Student: The target is HsaB, the reductase subunit of a flavin-dependent monooxygenase from Streptomycetaceae: MAVDTNRFREFFGSFPTAVAIVTALDERNEPRGFTCNALTAVSAEPPLLSVCVDRRSQTLPALAHSGAFVVHVLAEGAQEASELFAGKSERKFAGRGWKPSSVAQGAPVLADIALAYAECSVVQRVEAGDHWIYIARVDGAAVFPRRPLLYHQRHYRVWSPAGQLTTLAR

The starting binder is a nanobody: QVQLVESGGGLVQPGGSLRLSCAASGFTLSNYYINWYRQVPGQGLEWVTSIFTDGSTIYADSVKGRFTVSRDNPKSTVSLQMNSLKPEDTGVYYCMALTTRRGIQRHWGQGTQVTVSS

Computed backbone of the complex, before any changes:
């Protein structure tokens, strides 16, 4: 028998994660995006990652249209963007500077809130319960010297090395 | 060389049905996502449904339960069965083939008119 939803959420609430935002352009060239924390490295050769997309996501049509997306690993200080993109606001991109990716079919690059981002082409999608697993090839990437935004037990956290590591002499 | 041609549009009364077809030539359909869009007069392009290479589908909320997309890779066709048609379904319907292999390319059909009116 499978666990109930509360026990399932309790288990995954104990799992600390980074936070990500996935973006794409839709058929009207309008920016779309959503927050997720199910980002996984799949393969190095070829370079593949996966993201999970809720079956009810308003970004699914854009993924179907463009075949491409940018996934952003959020930097410390981006918690308001994380919450905005987790909802259904029509103002997710209002007043927000972004540039179209030349590699990912114009998908918005939100460089100012990212510690890293990957520009991706969809290779495959797999139906898995209430989500789709999107497997994508990484066609471009950037990494910045920033600290991550973390999520644990429904709270945003800032990475803080545990009491500043004691130097192991020598 | 790559070509998509829609057919099956027409005039139908509210509550009626139509079956659209998108015929592909010059490429191997099984390697392509197929998207359906519609252009409603006075409005922009609207996504309707997609069928992926593995046969899985997604639908716009406005058509869920009424429209069914399917593919027949041996015949190089994709079909859109439209039931319980409403006046707001009126528009020019386009299919679009998307490949992500060796770069992303889109190929569009020329469209077929669907008119739902009493």
């Amino acid at each position: 028998m499978a666990v109930d939803t509360n026990r399932f959420r309790e288990f995954f609430g104990s799992f600390p994660t980074a936070v990500a935002i996935v973006t794409a352009l839709d058929e009207r060239n309008e920016p779309r995006g959503f927050t997720c924390n199910a980002l996984t490295a799949v393969s190095a050769e070829p370079p593949l990652l996966s993201v999970c997309v809720d079956r009810r996501s308003q970004t699914l049509p854009a993924l179907a249209h463009s075949g491409a997306f940018v996934v952003h690993v959020l930097a410390e200080g981006a918690q308001e963007a994380s919450e905005l993109f987790a909802g259904k606001s029509e103002r997710k991109f209002a007043g927000r500077g972004w540039k179209p990716s030349s590699v990912a079919q114009g998908a918005p690059v939100l460089a100012d809130i990212a510690l890293a981002y990957a520009e991706c082409s969809v290779v495959q999608r797999v139906e898995a319960g209430d989500h789709w697993i999107y497997i994508a090839r990484v066609d471009g990437a950037a990494v910045f010297p920033r600290r991550p935004l973390l999520y644990h037990q429904r709270h945003y956290r800032v990475w803080s090395p545990a009491g500043q590591l004691t130097t192991l002499a020598r | 060389q790559v070509q998509l041609v829609e057919s099956g549009g027409g005039l139908v009364q509210p509550g009626g049905s139509l079956r659209l077809s998108c015929a592909a030539s010059g490429f191997t359909l099984s390697n392509y996502y197929i998207n359906w869009y519609r252009q409603v007069p006075g409005q922009g392009l609207e996504w309707v449904t997609s069928i992926f290479t593995d046969g899985s589908t997604i639908y716009a909320d406005s058509v869920k339960g009424r429209f069914t997309v399917s593919r027949d890779n041996p015949k190089s066709t994709v079909s859109l069965q439209m039931n319980s048609l409403k006046p707001e379904d009126t528009g020019v319907y386009y299919c679009m083939a998307l490949t992500t292999r060796r770069g992303i390319q889109r190929h569009w059909g020329q469209g077929t008119q669907v008119t739902v009116s009493s």

Where do they meet?

Tutor: Numbering each chain sequentially, the target offers a helical stretch from Leu60 to Ser66, strands bearing Ala68, Ser121, Val122, Arg125, Trp132 and Arg137, and loop residues Glu27, Arg28, Gly67 and Gln105. The nanobody uses its framework and all three CDR loops. Every structure and binding outcome here, however plausible, is computed rather than measured.

Student: Each step mutates the parent, the best binder so far. Take Asp54Glu in CDR2 with Leu98Phe in CDR3. Asp54 grazes target Arg125, and Leu98 brushes target Ala64 through Gly67. Is the variant better, worse or the same?

Tutor: Worse, by prediction, with no reliable pose. Phenylalanine may crowd the helix end, but the two mutations cannot be separated.

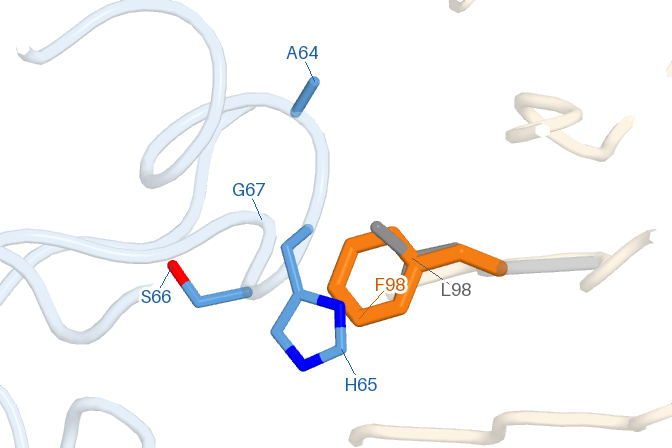
Leu98Phe overlaid near target Ala64 to Gly67, with the old side chain gray, the new orange and target residues blue. Only one of the repeated predictions is pictured each time, with dashes for its possible hydrogen bonds; the text follows the consensus of the predictions, so the two can differ.

Student: Consider Phe52Trp in CDR2 with Ile104Tyr and Arg106Leu in CDR3. Phe52 lies against target Ala64 and Arg125, Ile104 against target Ala68 and Gln105. Arg106 hydrogen-bonds to target Gln105 and the His65 backbone. How does predicted affinity change?

Tutor: It falls, and the docking is uncertain. Leucine cannot make arginine's side-chain hydrogen bonds, and either larger ring might fit poorly.

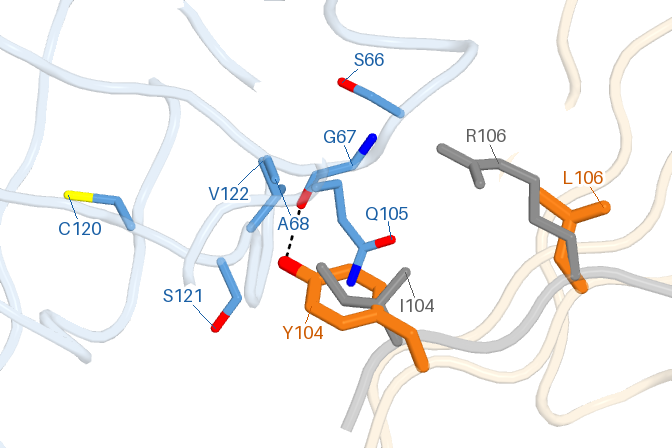
Ile104Tyr and Arg106Leu near target Ser66, Ala68 and Gln105.

Student: CDR2's Ser56 rests on target Trp132. Would you keep Ser56Gly or drop it?

Tutor: Drop it; predicted binding suffers, and no dependable pose emerges. Glycine removes the side chain that meets the indole ring and may loosen the loop.

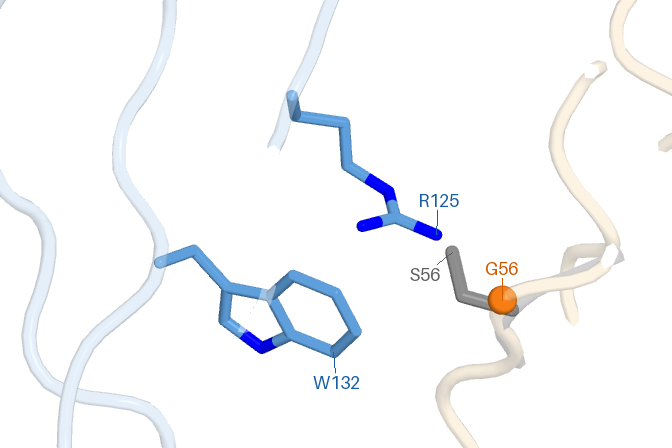
Ser56Gly beside target Arg125 and Trp132.

Student: Is weaker binding predicted for Ser56Ala, at that same contact with target Trp132?

Tutor: Yes, weaker binding is predicted, again without a settled pose. Alanine lacks only serine's hydroxyl, which suggests that group matters.

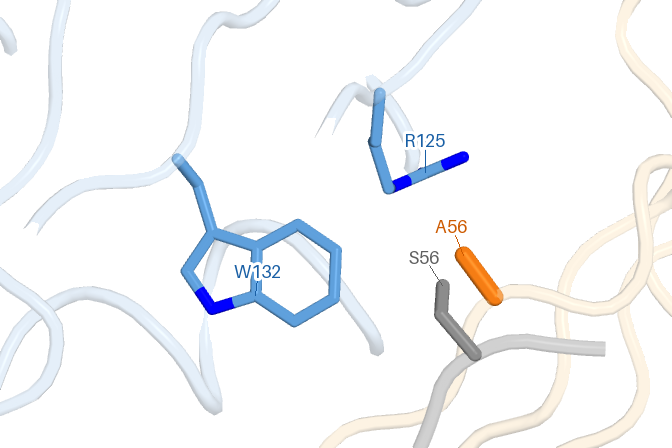
Ser56Ala beside target Arg125 and Trp132.

Student: Pair Ser56Ala with Phe52His, changing the contacts with target Trp132, Ala64 and Arg125. Is predicted binding up, down or flat?

Tutor: Down in the prediction, with placement unresolved. Ser56Ala already loses alone, so we learn little about the smaller, more polar ring.

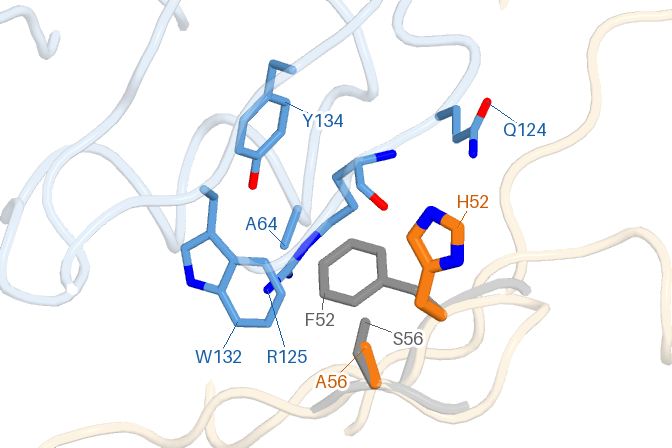
Phe52His and Ser56Ala overlaid near target Ala64, Arg125 and Trp132.

Student: CDR2's Ile58 touches target Leu60. How does Ile58Val compare with the parent?

Tutor: It is predicted to be worse, and has no trustworthy pose. Valine, one carbon smaller, may fall short of that hydrophobic surface.

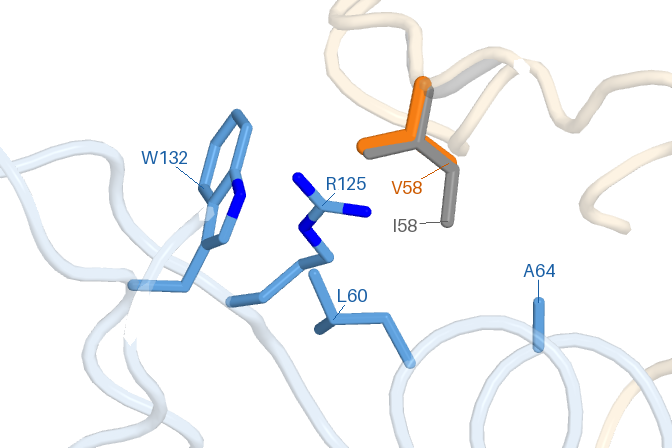
Ile58Val overlaid near target Leu60 and Trp132.

Student: Take Leu29Phe in CDR1 with Arg106Lys. Leu29 has no consistent target contact; Arg106 bonds to target Gln105 and the His65 backbone. Describe the change in predicted affinity.

Tutor: It rises sharply, making this the parent. Lys106 keeps the backbone bond, gives up target Gln105 and lies against target Ser66. Phe29 makes no lasting contact. Elsewhere, binder Tyr33 gains packing and a backbone hydrogen bond at target Ala64, and binder Leu98 settles onto target Gly67. Binder Phe52, Ile58 and Met96 lose target Ala64, Leu60 and His65, respectively. The interface seems to reseat, but neither mutation can take sole credit.

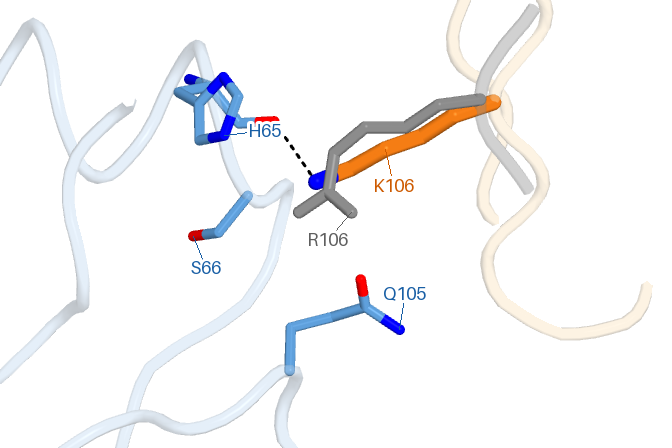
Arg106Lys beside target His65, Ser66 and Gln105.

Student: Now Tyr33Lys in CDR1, Phe52Tyr and Leu98Phe. Tyr33 holds target Ala64, Phe52 meets target Arg125, and Leu98 covers target Ser66 and Gly67. Keep or drop?

Tutor: Drop it; computed binding suffers badly, and the pose is uncertain. Losing the tyrosine ring against the helix could be costly, as could either other change.

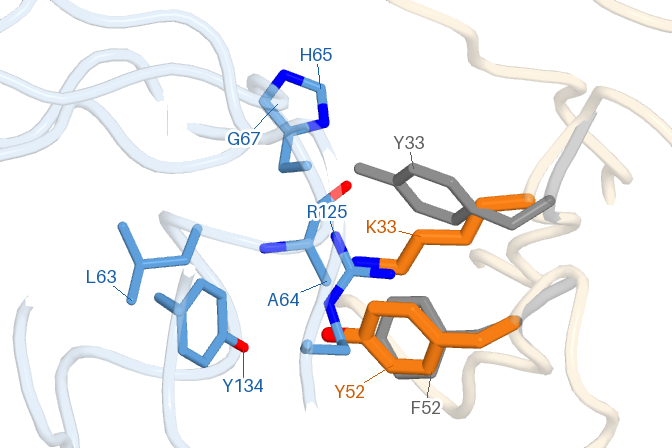
Tyr33Lys and Phe52Tyr overlaid near target Ala64 and Arg125.

Student: CDR1's Asn35 bonds to the target's Ala64 backbone, CDR2's Ser50 grazes that residue, and Ile58 now touches target Trp132. Are Asn35Val, Ser50Gly and Ile58Leu together expected to bind less well?

Tutor: Yes, much weaker binding is expected, with no convincing pose. Valine cannot replace the amide's hydrogen bond, though this step does not isolate that effect.

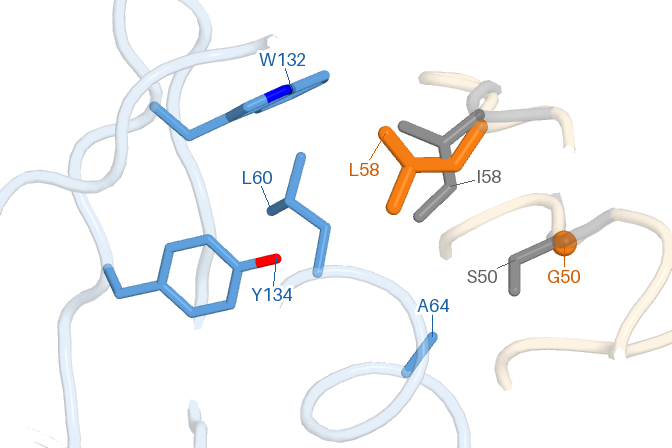
Ile58Leu and Ser50Gly overlaid near target Leu60, Ala64 and Trp132.

Student: CDR3's Thr100 contacts target Ser121 and Val122, bonding to the Val122 backbone and, through its own backbone, to target Arg137. Lys106 holds target His65 and Ser66. Up, down or flat after Thr100Tyr with Lys106Glu?

Tutor: Far down, as modelled, with no clear placement. Tyrosine may be too bulky against the strand, and glutamate cannot donate a hydrogen bond to a backbone carbonyl as lysine can.

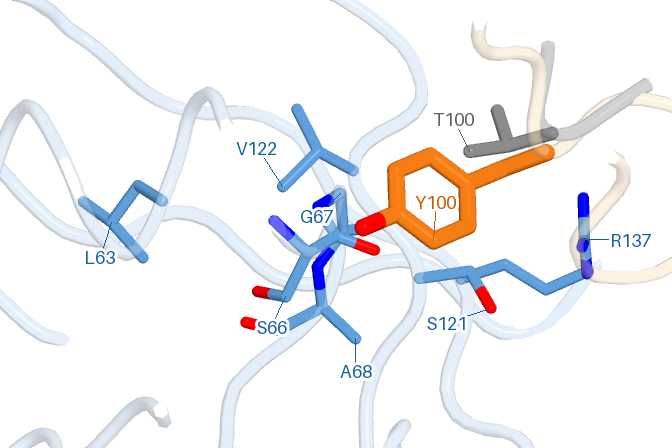
Thr100Tyr overlaid near target Ser121, Val122 and Arg137.

Student: Is Ile58Leu alone, at the contact with target Trp132, better, worse or the same?

Tutor: Better, by prediction, so it becomes the parent. Leu58 touches both Leu60 and Trp132 on the target, perhaps because it branches farther from the backbone. That points to Asn35Val, Ser50Gly or both for the earlier trio's loss.

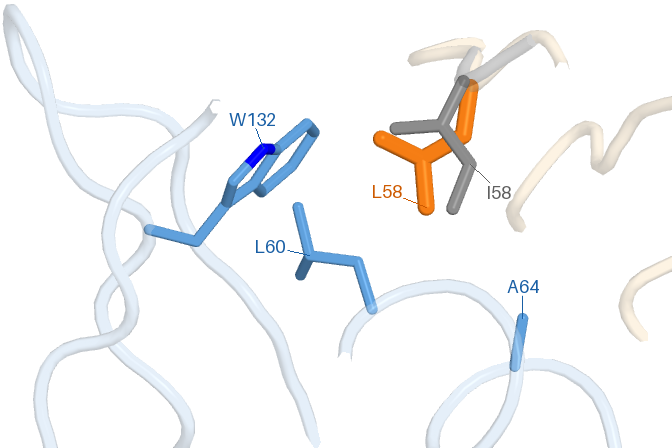
Ile58Leu beside target Leu60, Ala64 and Trp132.

Student: Ser56 still rests on target Trp132. What does Ser56Tyr do to predicted affinity?

Tutor: It falls steeply, and the pose becomes unreliable. Tyrosine has a hydroxyl, but carries it far out on a ring that probably does not fit.

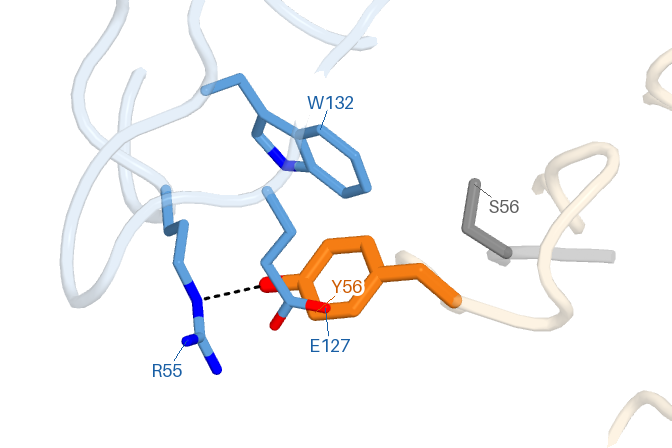
Ser56Tyr near target Arg55, Glu127 and Trp132.

Student: Take Gly55Asp and Ser56Thr in CDR2, plus Gln105Thr in the binder's CDR3. Of these residues, only Ser56 steadily touches the target, at Trp132. Keep or drop?

Tutor: Keep it as the parent; predicted binding improves. Thr56 stays on target Trp132 and adds a hydrogen bond to target Arg125, although binder Leu58 loses target Leu60. A small hydroxyl side chain seems to suit position 56. Binder Asp55 and Thr105 make no regular contact, but may still contribute.

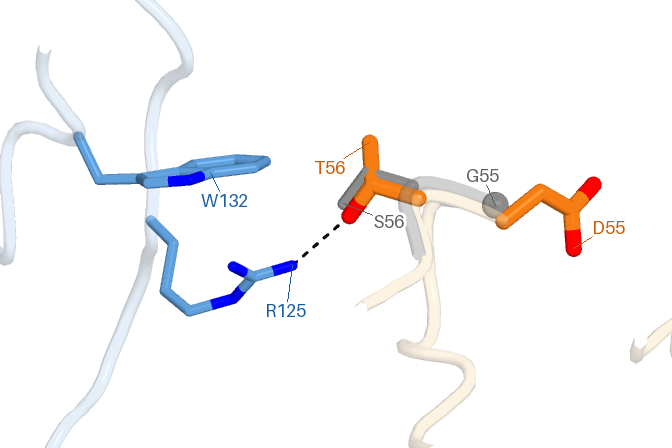
Ser56Thr and Gly55Asp near target Arg125 and Trp132.

Student: Asn35 bonds to the target's Ala64 backbone, Phe52 meets target Arg125, and Leu58 meets target Trp132. Is weaker binding predicted with Asn35His, Phe52Met and Leu58Tyr?

Tutor: Yes, far weaker binding is predicted, without a credible pose. The new rings may crowd the site, while methionine offers arginine no flat face to stack on.

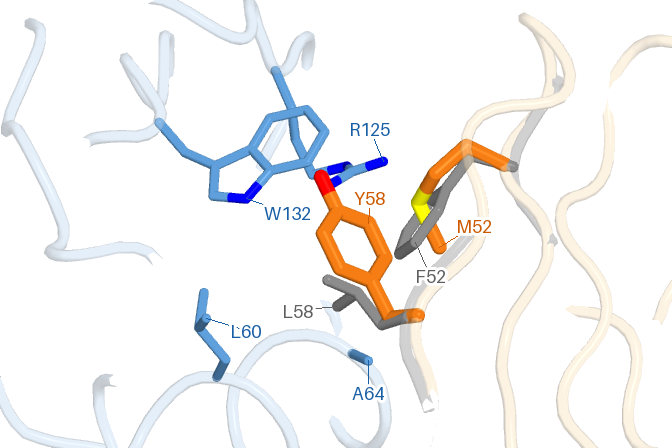
Leu58Tyr and Phe52Met overlaid near target Leu60, Arg125 and Trp132.

Student: Consider Thr53Ile in CDR2, Leu58Ile and Ile104Val. Thr53 has no stable target contact, Leu58 touches target Trp132, and Ile104 spans target Ala68, Gln105 and Ser121. Up, down or flat?

Tutor: Down, in the computation. Ile53 gains no contact and Ile58 keeps target Trp132, but Val104 retains only target Gln105. Lost packing may explain it, along with reversing the favorable Ile58Leu.

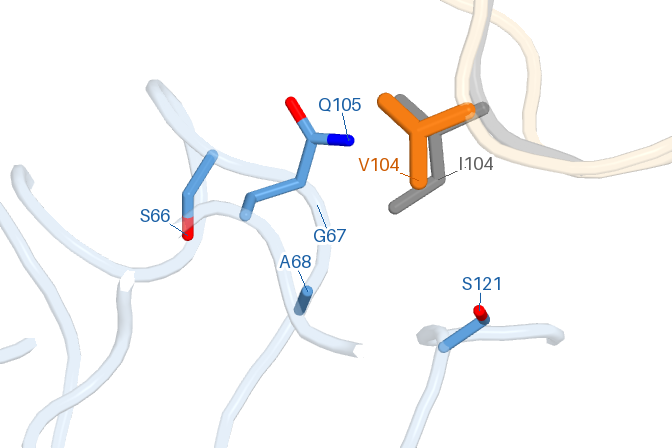
Ile104Val beside target Ala68, Gln105 and Ser121.

Student: How do Asn35Tyr, Phe52Val and Thr100Val together compare with the parent? Those positions engage target Ala64, Arg125, and Val122 with Arg137, respectively.

Tutor: Much worse is the prediction, with docking unresolved. Valine matches threonine's shape but lacks its hydroxyl, probably forfeiting the bond to the target's Val122 backbone. Extra bulk at binder position 35 or losing the ring at 52 could also matter.

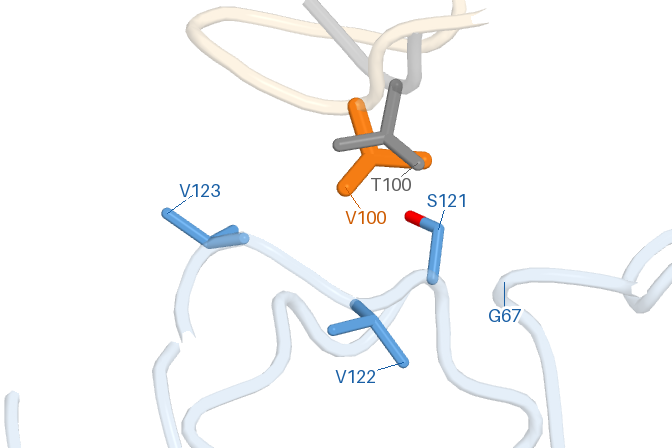
Thr100Val near target Ser121, Val122 and Val123.

Student: Within CDR3, take Arg101Glu, Ile104Asn and Lys106Thr. Arg101 has no persistent target contact, Ile104 spans target Ala68, Gln105 and Ser121, and Lys106 holds target His65 and Ser66. How does predicted affinity respond?

Tutor: It drops heavily, with no dependable pose. Asparagine may pack poorly, threonine may not reach the helix, and the loop loses positive charge; their shares are unknown.

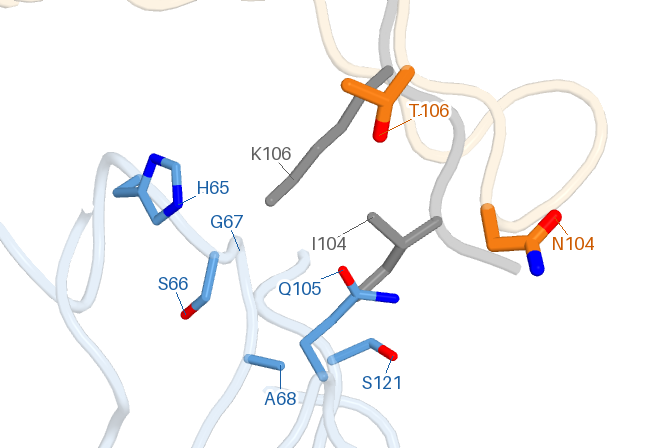
Ile104Asn and Lys106Thr overlaid near target His65, Ala68 and Gln105.

Student: Which design is best overall?

Tutor: The one carrying Leu29Phe, Gly55Asp, Ser56Thr, Ile58Leu, Gln105Thr and Arg106Lys. It has a confidently modelled interface and far better predicted binding than the start: QVQLVESGGGLVQPGGSLRLSCAASGFTFSNYYINWYRQVPGQGLEWVTSIFTDDTTLYADSVKGRFTVSRDNPKSTVSLQMNSLKPEDTGVYYCMALTTRRGITKHWGQGTQVTVSS

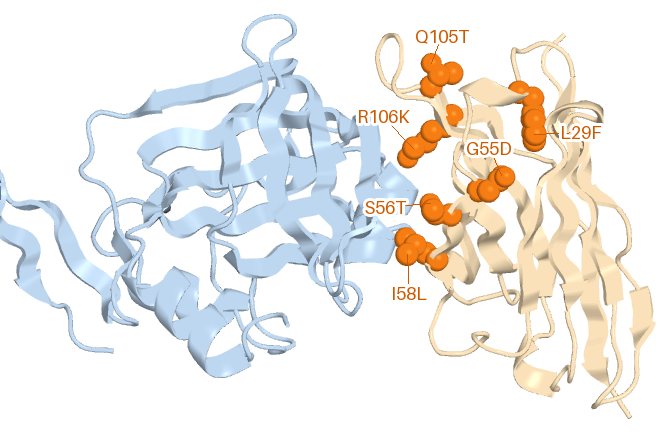
The final complex, with the target pale blue, the binder pale orange and changed side chains as orange spheres.

Student: So what does this target want?

Tutor: The predictions favor hydrogen bonds to its backbone: binder Tyr33 and Asn35 to target Ala64, a long donor such as Lys106 to target His65, and the compact, hydroxyl-bearing Thr100 to target Val122. Around target Arg125 and Trp132, they favor the binder's aromatic Phe52, a small hydroxyl side chain at 56 and leucine at 58. Binder Leu98 and Ile104 supply aliphatic packing around target Gly67 and Ala68. Framework Tyr37, Leu45, Trp47 and Trp108, never mutated here, cover target Glu27, Arg28, Pro61 and His65.

The clearest things to avoid are glycine, alanine or tyrosine at binder position 56, and valine at 58. Added bulk at 35, 98 or 100, and losing the long donor at 106, also look unfavorable, though that evidence comes only from combined mutations.